# A nanobody against a TF-B3 domain

How does a binder grip a surface where greasy side chains lie among charged ones? Covering leucines and aromatic rings can pay, but burying a charge or a backbone polar group without a partner has a cost. That was the problem posed by this site on a TF-B3 domain-containing protein from Erythranthe guttata. All structures and outcomes here were predicted, with no affinity ever measured.

Target sequence: MQRAAELLARLEQEYNLPSFVKCMLPSNVSQGFWLHLPKKFCTVNLPNEDTPVVLVDELGREHTTSYLLGRNGLSAGWRAFSMKHKLLKGDLLIFLLTEPCKFKVIHFF

Starting nanobody: QVQLVESGGGLVQPGGSLRLSCVDSRSSISKFQTNWYRQAPGKERELVAALSVFGRTRYADSVKGRFTISRDNAKNTVYLQMRDLKPEDTAVYYCNLFSVPNIRNPPWGQGTQVTVSS

Co-folded model of the target and the binder:
């Protein structure tokens, strides 16, 4: 978590893009495959409705997910992303909002 | 602008060994997570090995126990040591460096061809 705070501080300083860091929990990557997003971030930066959200990986591949407003999280499509990238609990993901409803996702561990 | 340079590939028989190198003359490698990928003809580029900034390693299941990623800070180089090579390891191998400040991943290098053929 100390590393996550350092990463977030650098992102805000360097890129001036809306961003956040998530540490992967079992519920994200092995049990349920649901990804909660920070509520404040969503309120400021995402539509106030259920909407498709695209994740762009480090190889430039696009992965469509479903953002559910009522739960502030990604549901459909997140399982496929997690499995494709073989995410494990404790992994860090940086989400950078590069275009409306489109995140660049960077995977650290 | 100097890009990532991969080297060390070649033609080798099954069971053989190769050591790939990854260097970026613009950057200190100790400040980056280094990922090695490979791409076989007709397939997507896939992650093979990763070395975190903190020295932790991760490997694709298909190469665990055979491949070792390491870093030599004095030479500013990341290596992928490949042992017990198999025909299915045939691919172009690429490295990429990641840091918090670099959300624009460097352009891919040309890669280095590894061919495992009896």
């Amino acid at each position: 978590m100390q590393r996550a705070a350092e990463l977030l501080a650098r992102l805000e300083q360097e890129y001036n893009l809306p961003s956040f860091v998530k540490c992967m929990l079992p519920s994200n990557v092995s049990q349920g495959f649901w990804l909660h997003l920070p509520k404040k971030f969503c309120t400021v930066n995402l539509p106030n409705e259920d909407t498709p959200v695209v994740l762009v990986d480090e190889l430039g591949r696009e992965h469509t997910t479903s953002y559910l407003l009522g739960r502030n999280g990604l549901s459909a499509g997140w399982r496929a992303f997690s499995m494709k990238h073989k995410l494990l609990k404790g992994d860090l993901l940086i989400f950078l909002l590069t275009e409306p409803c489109k995140f660049k996702v960077i995977h650290f561990f | 602008q100097v890009q990532l340079v991969e080297s060390g590939g070649g033609l080798v028989q099954p069971g053989g060994s190769l050591r790939l190198s990854c260097v970026d003359s613009r950057s200190s490698i100790s400040k980056f997570q280094t990922n090695w990928y490979r791409q076989a003809p007709g397939k997507e580029r896939e992650l093979v090995a990763a070395l975190s900034v903190f020295g932790r390693t991760r490997y694709a299941d298909s190469v665990k126990g055979r491949f070792t990623i390491s870093r030599d800070n004095a030479k500013n180089t990341v290596y992928l040591q490949m042992r017990d090579l198999k025909p299915e390891d045939t691919a172009v191998y690429y490295c990429n460096l990641f840091s918090v400040p670099n959300i624009r991943n460097p352009p891919w290098g040309q890669g280095t061809q590894v061919t495992v053929s009896s």

Numbering runs sequentially along each chain, without an antibody scheme. A script chose the nanobody's mutations, and each round was compared with the baseline, the best design up to that point.

## Round 1: P106->I

This CDR3 mutation raised predicted affinity and was kept. Neither side chain touched the target steadily, so direct contacts offered no explanation. Elsewhere, binder Q33 gained a hydrogen bond to the backbone of target F109.

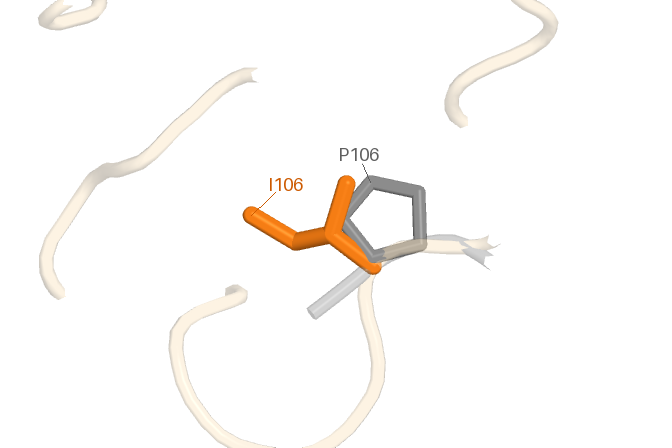
P106->I, with no target residue close enough to draw; close-ups show old side chains gray, new ones orange and target residues blue. Dashes in these pictures mark polar contacts in a single prediction; the discussion ignores those that don't recur across predictions.

## Round 2: P101->S + I103->V

Computed binding went up sharply, and this CDR3 pair entered the baseline. S101 gave up proline's contact with target E14 but kept its backbone hydrogen bond to Y15. V103 traded target L96 for Y15 and F108, retained I106, and also bonded to Y15 through its backbone. The loop may have settled more closely, though neither mutation was tested alone.

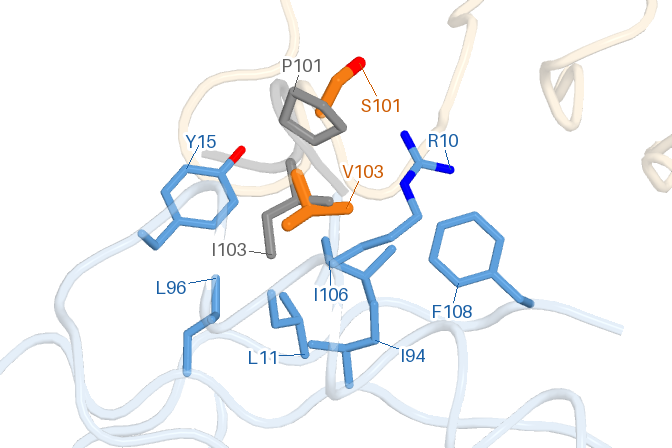
P101->S + I103->V near target Y15, L96, I106 and F108.

## Round 3: S52->N + F98->P + V103->I

This variant scored below the baseline. In CDR2, N52 added a hydrogen bond to the backbone of target F109. In CDR3, however, proline scarcely reached target E58, I106 and F108, which F98 had covered, and I103 rested only against L11. Lost hydrophobic packing probably outweighed the new bond.

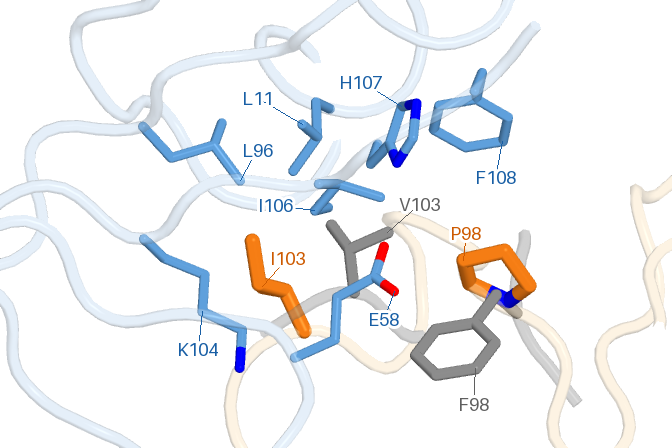
F98->P + V103->I near target L11, E58, I106 and F108.

## Round 4: S52->N + S101->A + N102->L

Predicted affinity was far lower. N52 again bonded to target F109, but CDR3 positions 101 and 102 both lost their backbone hydrogen bonds to target Y15. The leucine merely grazed target K104, suggesting that extra hydrophobicity was of little use without a surface to cover.

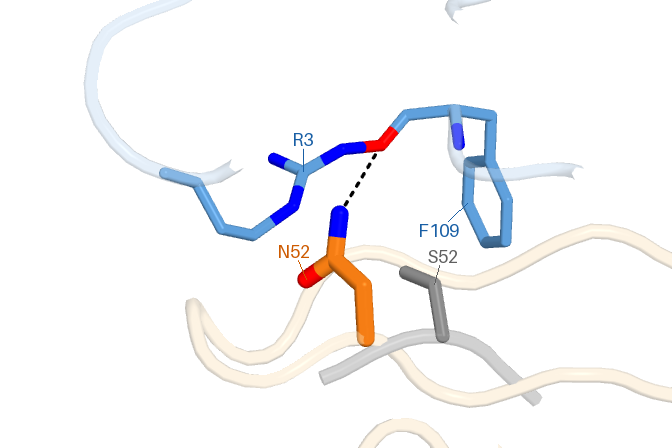
S52->N beside target R3 and F109.

## Round 5: Q33->M + V100->Y + V103->I

This trio ranked far lower, and no reliable complex emerged. Q33, in CDR1, had hydrogen-bonded to the backbone of target H107 and F109, which methionine's side chain cannot do. V100 had nestled against target L7, R10 and L11, where tyrosine might be too large. The cause remained uncertain.

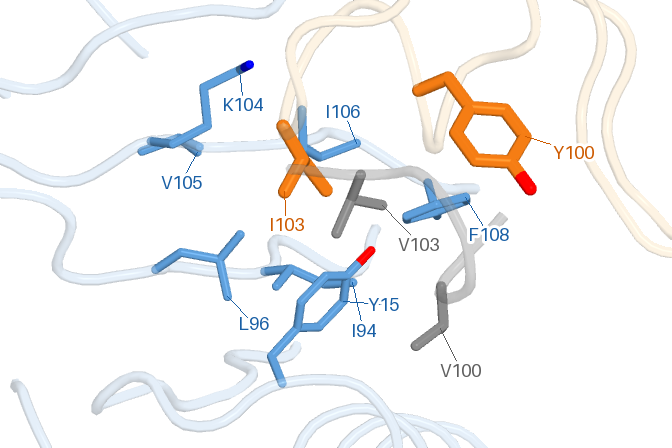
V100->Y + V103->I laid onto the earlier pose, near target Y15, L96 and I106.

## Round 6: S52->N + V103->I

Computed binding hardly moved, so the baseline stood. N52 bonded to target F109 as binder R56 let go of it. I103 held on to target Y15 and I106, exchanging F108 for I94 and L96. This hydrophobic patch apparently accepted either branched side chain.

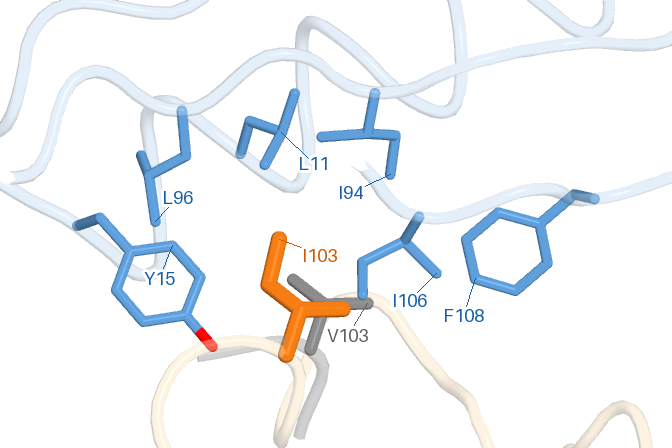
V103->I among target Y15, I94, L96, I106 and F108.

## Round 7: S52->A + R56->S + S101->G

These mutations were predicted to weaken binding. Binder S52 and R56 had both lain against target F109; alanine only brushed it, and serine at 56 made no lasting contact. G101 preserved the backbone bond to target Y15, so the loosened CDR2 grip seemed the likelier cause.

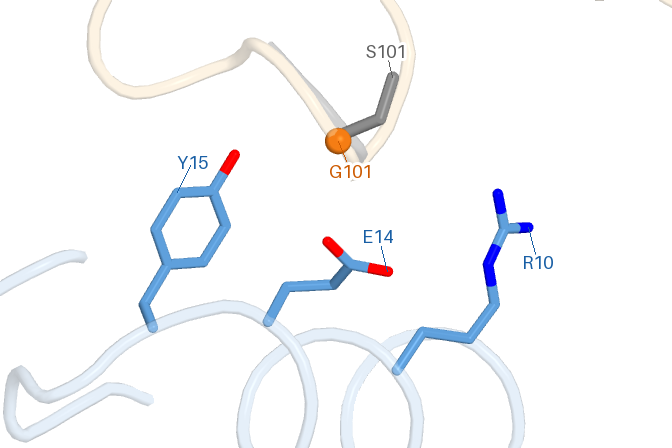
S101->G near target R10, E14 and Y15.

## Round 8: S52->N

Alone, this mutation scored level with the baseline and was not adopted. Asparagine's amide bonded to the backbone of target F109, while binder R56 lost its own bond and packing there. One partner seemed simply to replace another.

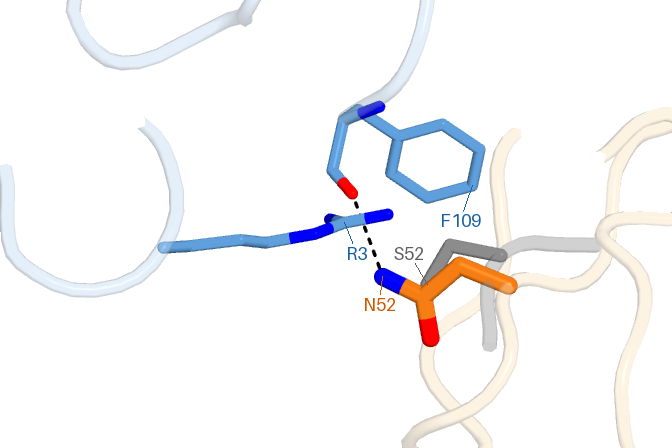
S52->N next to target F109 and R3.

## Round 9: F54->Y + R58->Y

Predicted affinity fell with this CDR2 pair. Y54 stayed against target R3 and added a hydrogen bond to E6. Y58 still touched target F109, but lost arginine's contact with L88 and its salt bridge to D91. Leaving that carboxylate without its partner plausibly cost more than the hydroxyl gained.

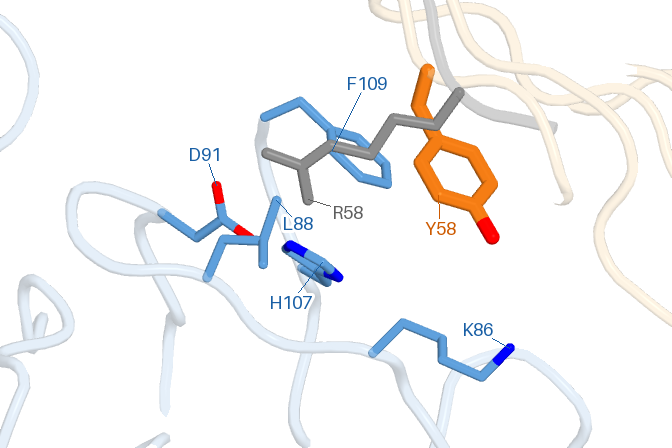
R58->Y near target L88, D91 and F109.

## Round 10: S52->K + F54->T + R104->Y

The variant scored far below the baseline, with no dependable binding geometry. The original residues had touched target F109, R3, and Y15 with L17, respectively. Both CDR2 and CDR3 had been altered, and no single mutation could be blamed.

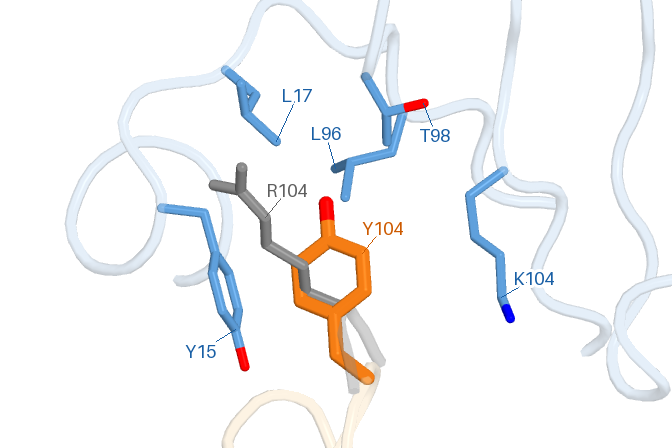
R104->Y with target Y15, L17, L96, T98 and K104.

## Round 11: S52->N + R104->P

Computed binding went down. N52 took over from binder R56 at target F109, as before. In CDR3, R104 had lain along target Y15 and L17, whereas proline made only glancing contact with target K104.

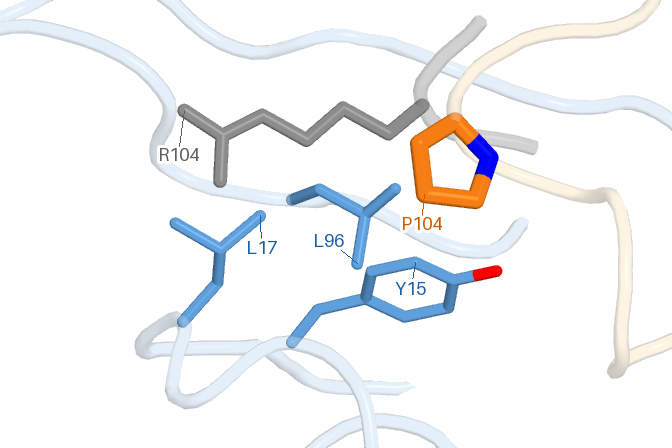
R104->P near target Y15, L17 and L96.

## Round 12: R104->P

Proline by itself also ranked lower. It left target L17 and hardly met Y15, while neighbouring binder V103 lost target F108. Arginine's long aliphatic stem had probably supplied packing that a short, backbone-constraining ring could not.

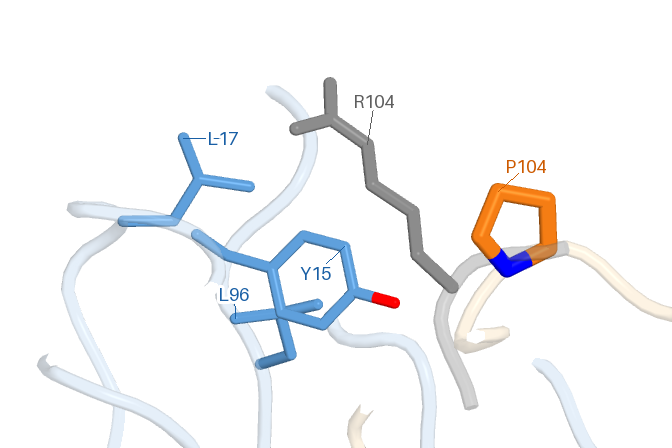
R104->P alone, beside target Y15, L17 and L96.

## Round 13: F98->P + R104->P

Together, these prolines were predicted to weaken binding greatly, and the pose shifted. P98 touched target E58 and I106 but lost F108, while P104 again abandoned Y15 and L17. Binder V103 also came off target I106 and F108. The drop exceeded that for R104->P alone, suggesting that F98 helped seat CDR3.

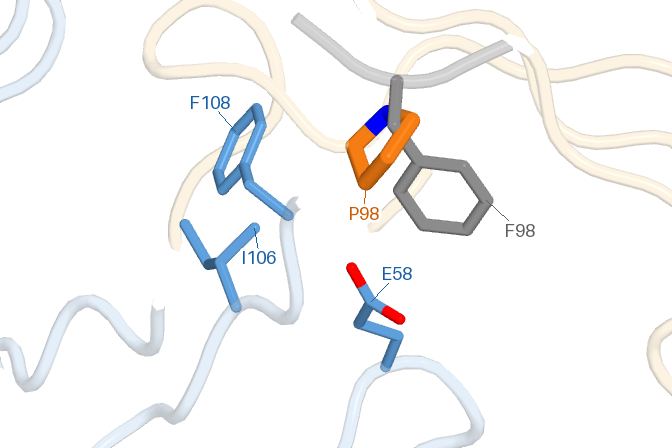
F98->P facing target E58, I106 and F108.

## Round 14: R56->N + F98->A + S101->E

Predicted affinity dropped steeply. N56 touched target F109 without arginine's hydrogen bond, and A98 kept only F108 of phenylalanine's partners. E101 lost the bond to target Y15, perhaps repelled by nearby E14. Binder positions 103 and 104 shed packing too, consistent with a loosened loop.

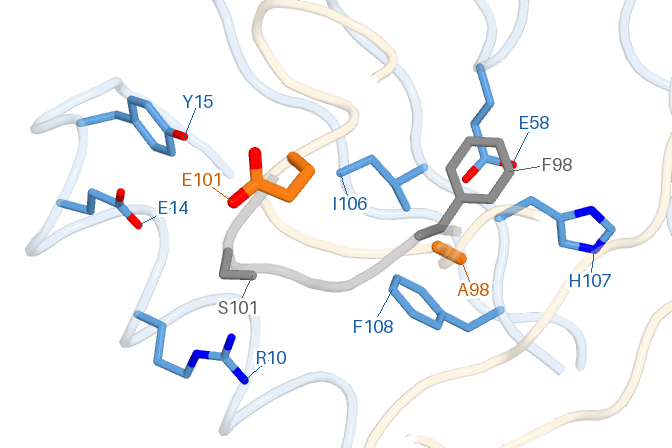
F98->A + S101->E near target E14, Y15, E58, I106 and F108.

## Round 15: S52->N + R56->N + R104->L

This combination was predicted to strengthen binding and became the baseline. N52 bonded to the backbone of target F109, which N56 now hardly touched, and arginine's positive charge near target R3 was gone. L104 retained target Y15 and L17 and added L96 and K104, a good setting for an uncharged aliphatic group. Since S52->N alone had been neutral, the gain probably involved one or both arginine replacements.

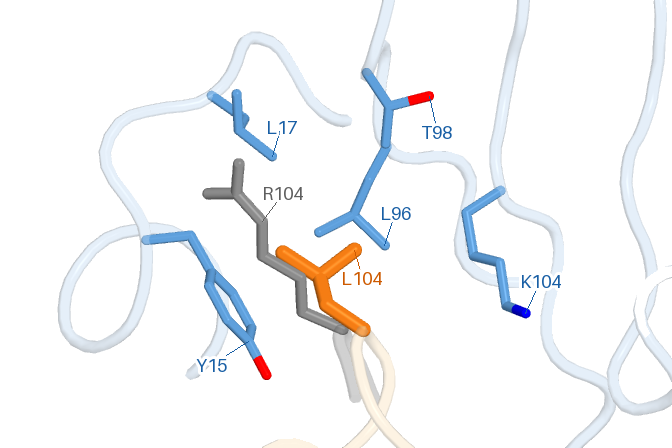
R104->L among target Y15, L17, L96 and K104.

## Round 16: L51->K + L104->H

Computed binding went down heavily. Position 51, in CDR2, only skimmed target F109 as either residue, so contacts said little about the lysine. H104 kept target Y15 and made a backbone bond to K104, but lost L17 and L96. Its polar ring may have suited those leucines poorly.

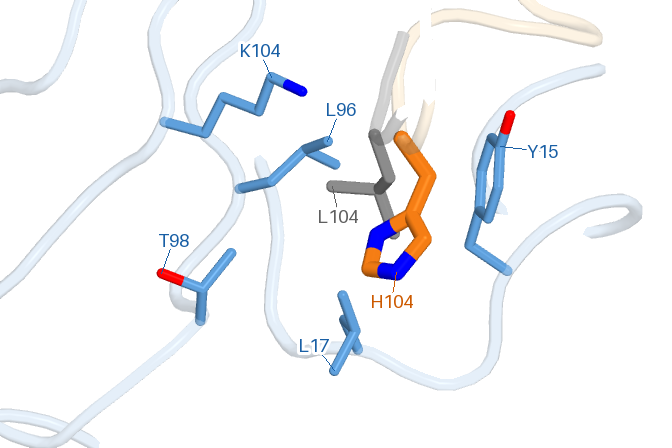
L104->H near target Y15, L17, L96 and K104.

## Round 17: N56->G + R58->Q + L104->F

These three ranked far below the baseline. Position 56 remained marginal, while Q58 lost target L88 and the D91 salt bridge. F104 touched target Y15, T98 and K104 but missed L17 and L96, and binder Q33 lost its bond to target H107. Both charge pairing and shape may have suffered.

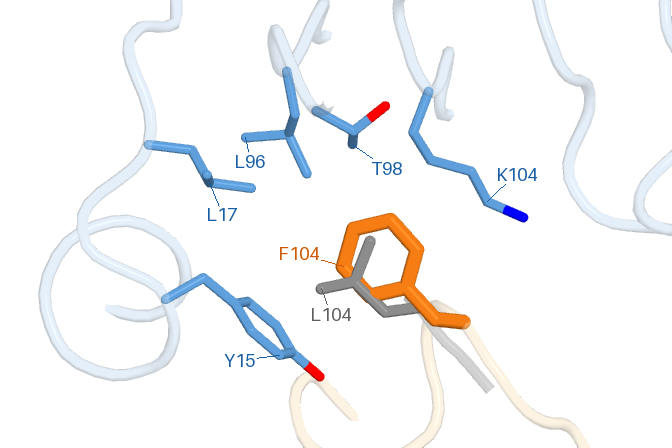
L104->F near target Y15, L17, L96, T98 and K104.

## Round 18: A50->V + F54->Y + L104->M

Predicted affinity was again much lower. In CDR2, V50 still touched target F109, and Y54 added a bond to the backbone of target M1. M104 gained target L11 and a backbone bond to K104 but left L17. Binder S101 and V103 lost their bonds to target Y15, and F98 lost F108, so the new contacts possibly came at the expense of CDR3's fit.

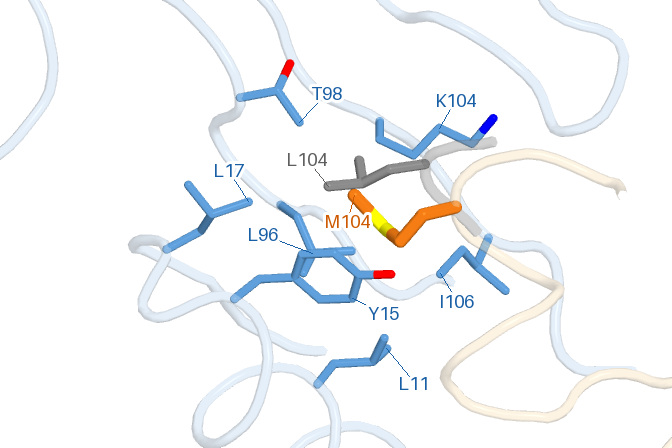
L104->M near target L11, Y15, L17, L96 and K104.

## Round 19: T57->E

Computed binding was essentially unchanged, and the mutation was not retained. Threonine and glutamate alike sat at the fringe of target F109, so this CDR2 position seemed to contribute little.

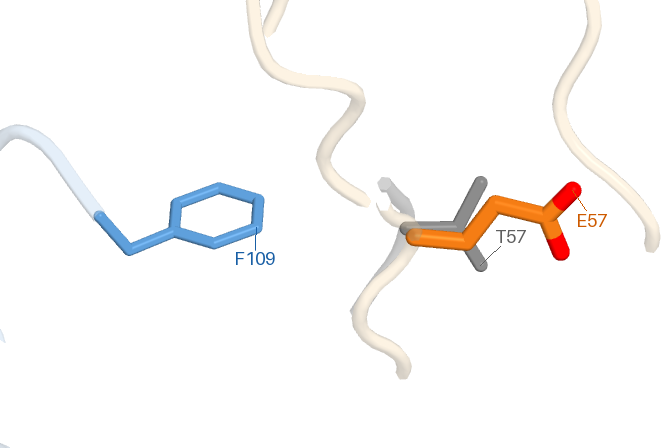
T57->E near target F109.

## What the predictions favored

The best design came from round 15 and carried S52->N + R56->N + P101->S + I103->V + R104->L + P106->I. It scored far above the starting nanobody, with a confidently predicted interface.

Final sequence: QVQLVESGGGLVQPGGSLRLSCVDSRSSISKFQTNWYRQAPGKERELVAALNVFGNTRYADSVKGRFTISRDNAKNTVYLQMRDLKPEDTAVYYCNLFSVSNVLNIPWGQGTQVTVSS

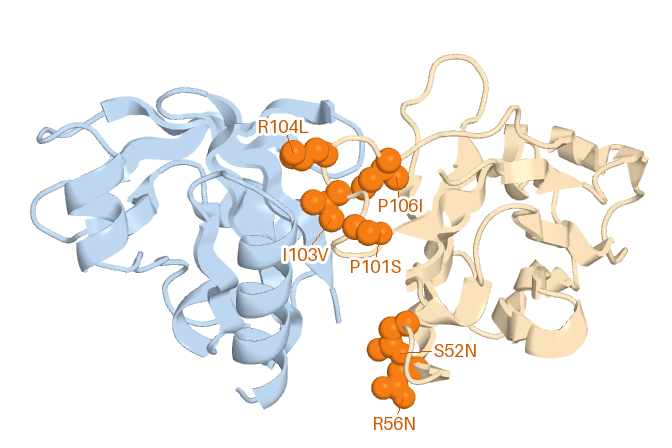
The final complex, with the target pale blue, the binder pale orange and side chains that differ from the start as orange spheres.

In CDR3, the predictions favored aromatic F98 against target I106 and F108, valine or isoleucine at 103, and leucine at 104 spanning target Y15, L17 and L96. Binder V100, S101 and V103 held target Y15 through backbone hydrogen bonds.

Near the target's C-terminus, they favored binder Q33 bonding to the backbone of H107, a partner for the F109 backbone such as N52, and positively charged R58 opposite D91. Framework contacts, including binder E44's salt bridges to target R61 and K84, were never tested by mutation.

The clearest thing to avoid was proline at binder position 104. Variants that shrank F98, removed R58, or lost contact with target L17 also ranked lower, although most carried several mutations. Overall, the models favored well-fitted hydrophobic side chains that left the surrounding hydrogen bonds and salt bridges intact.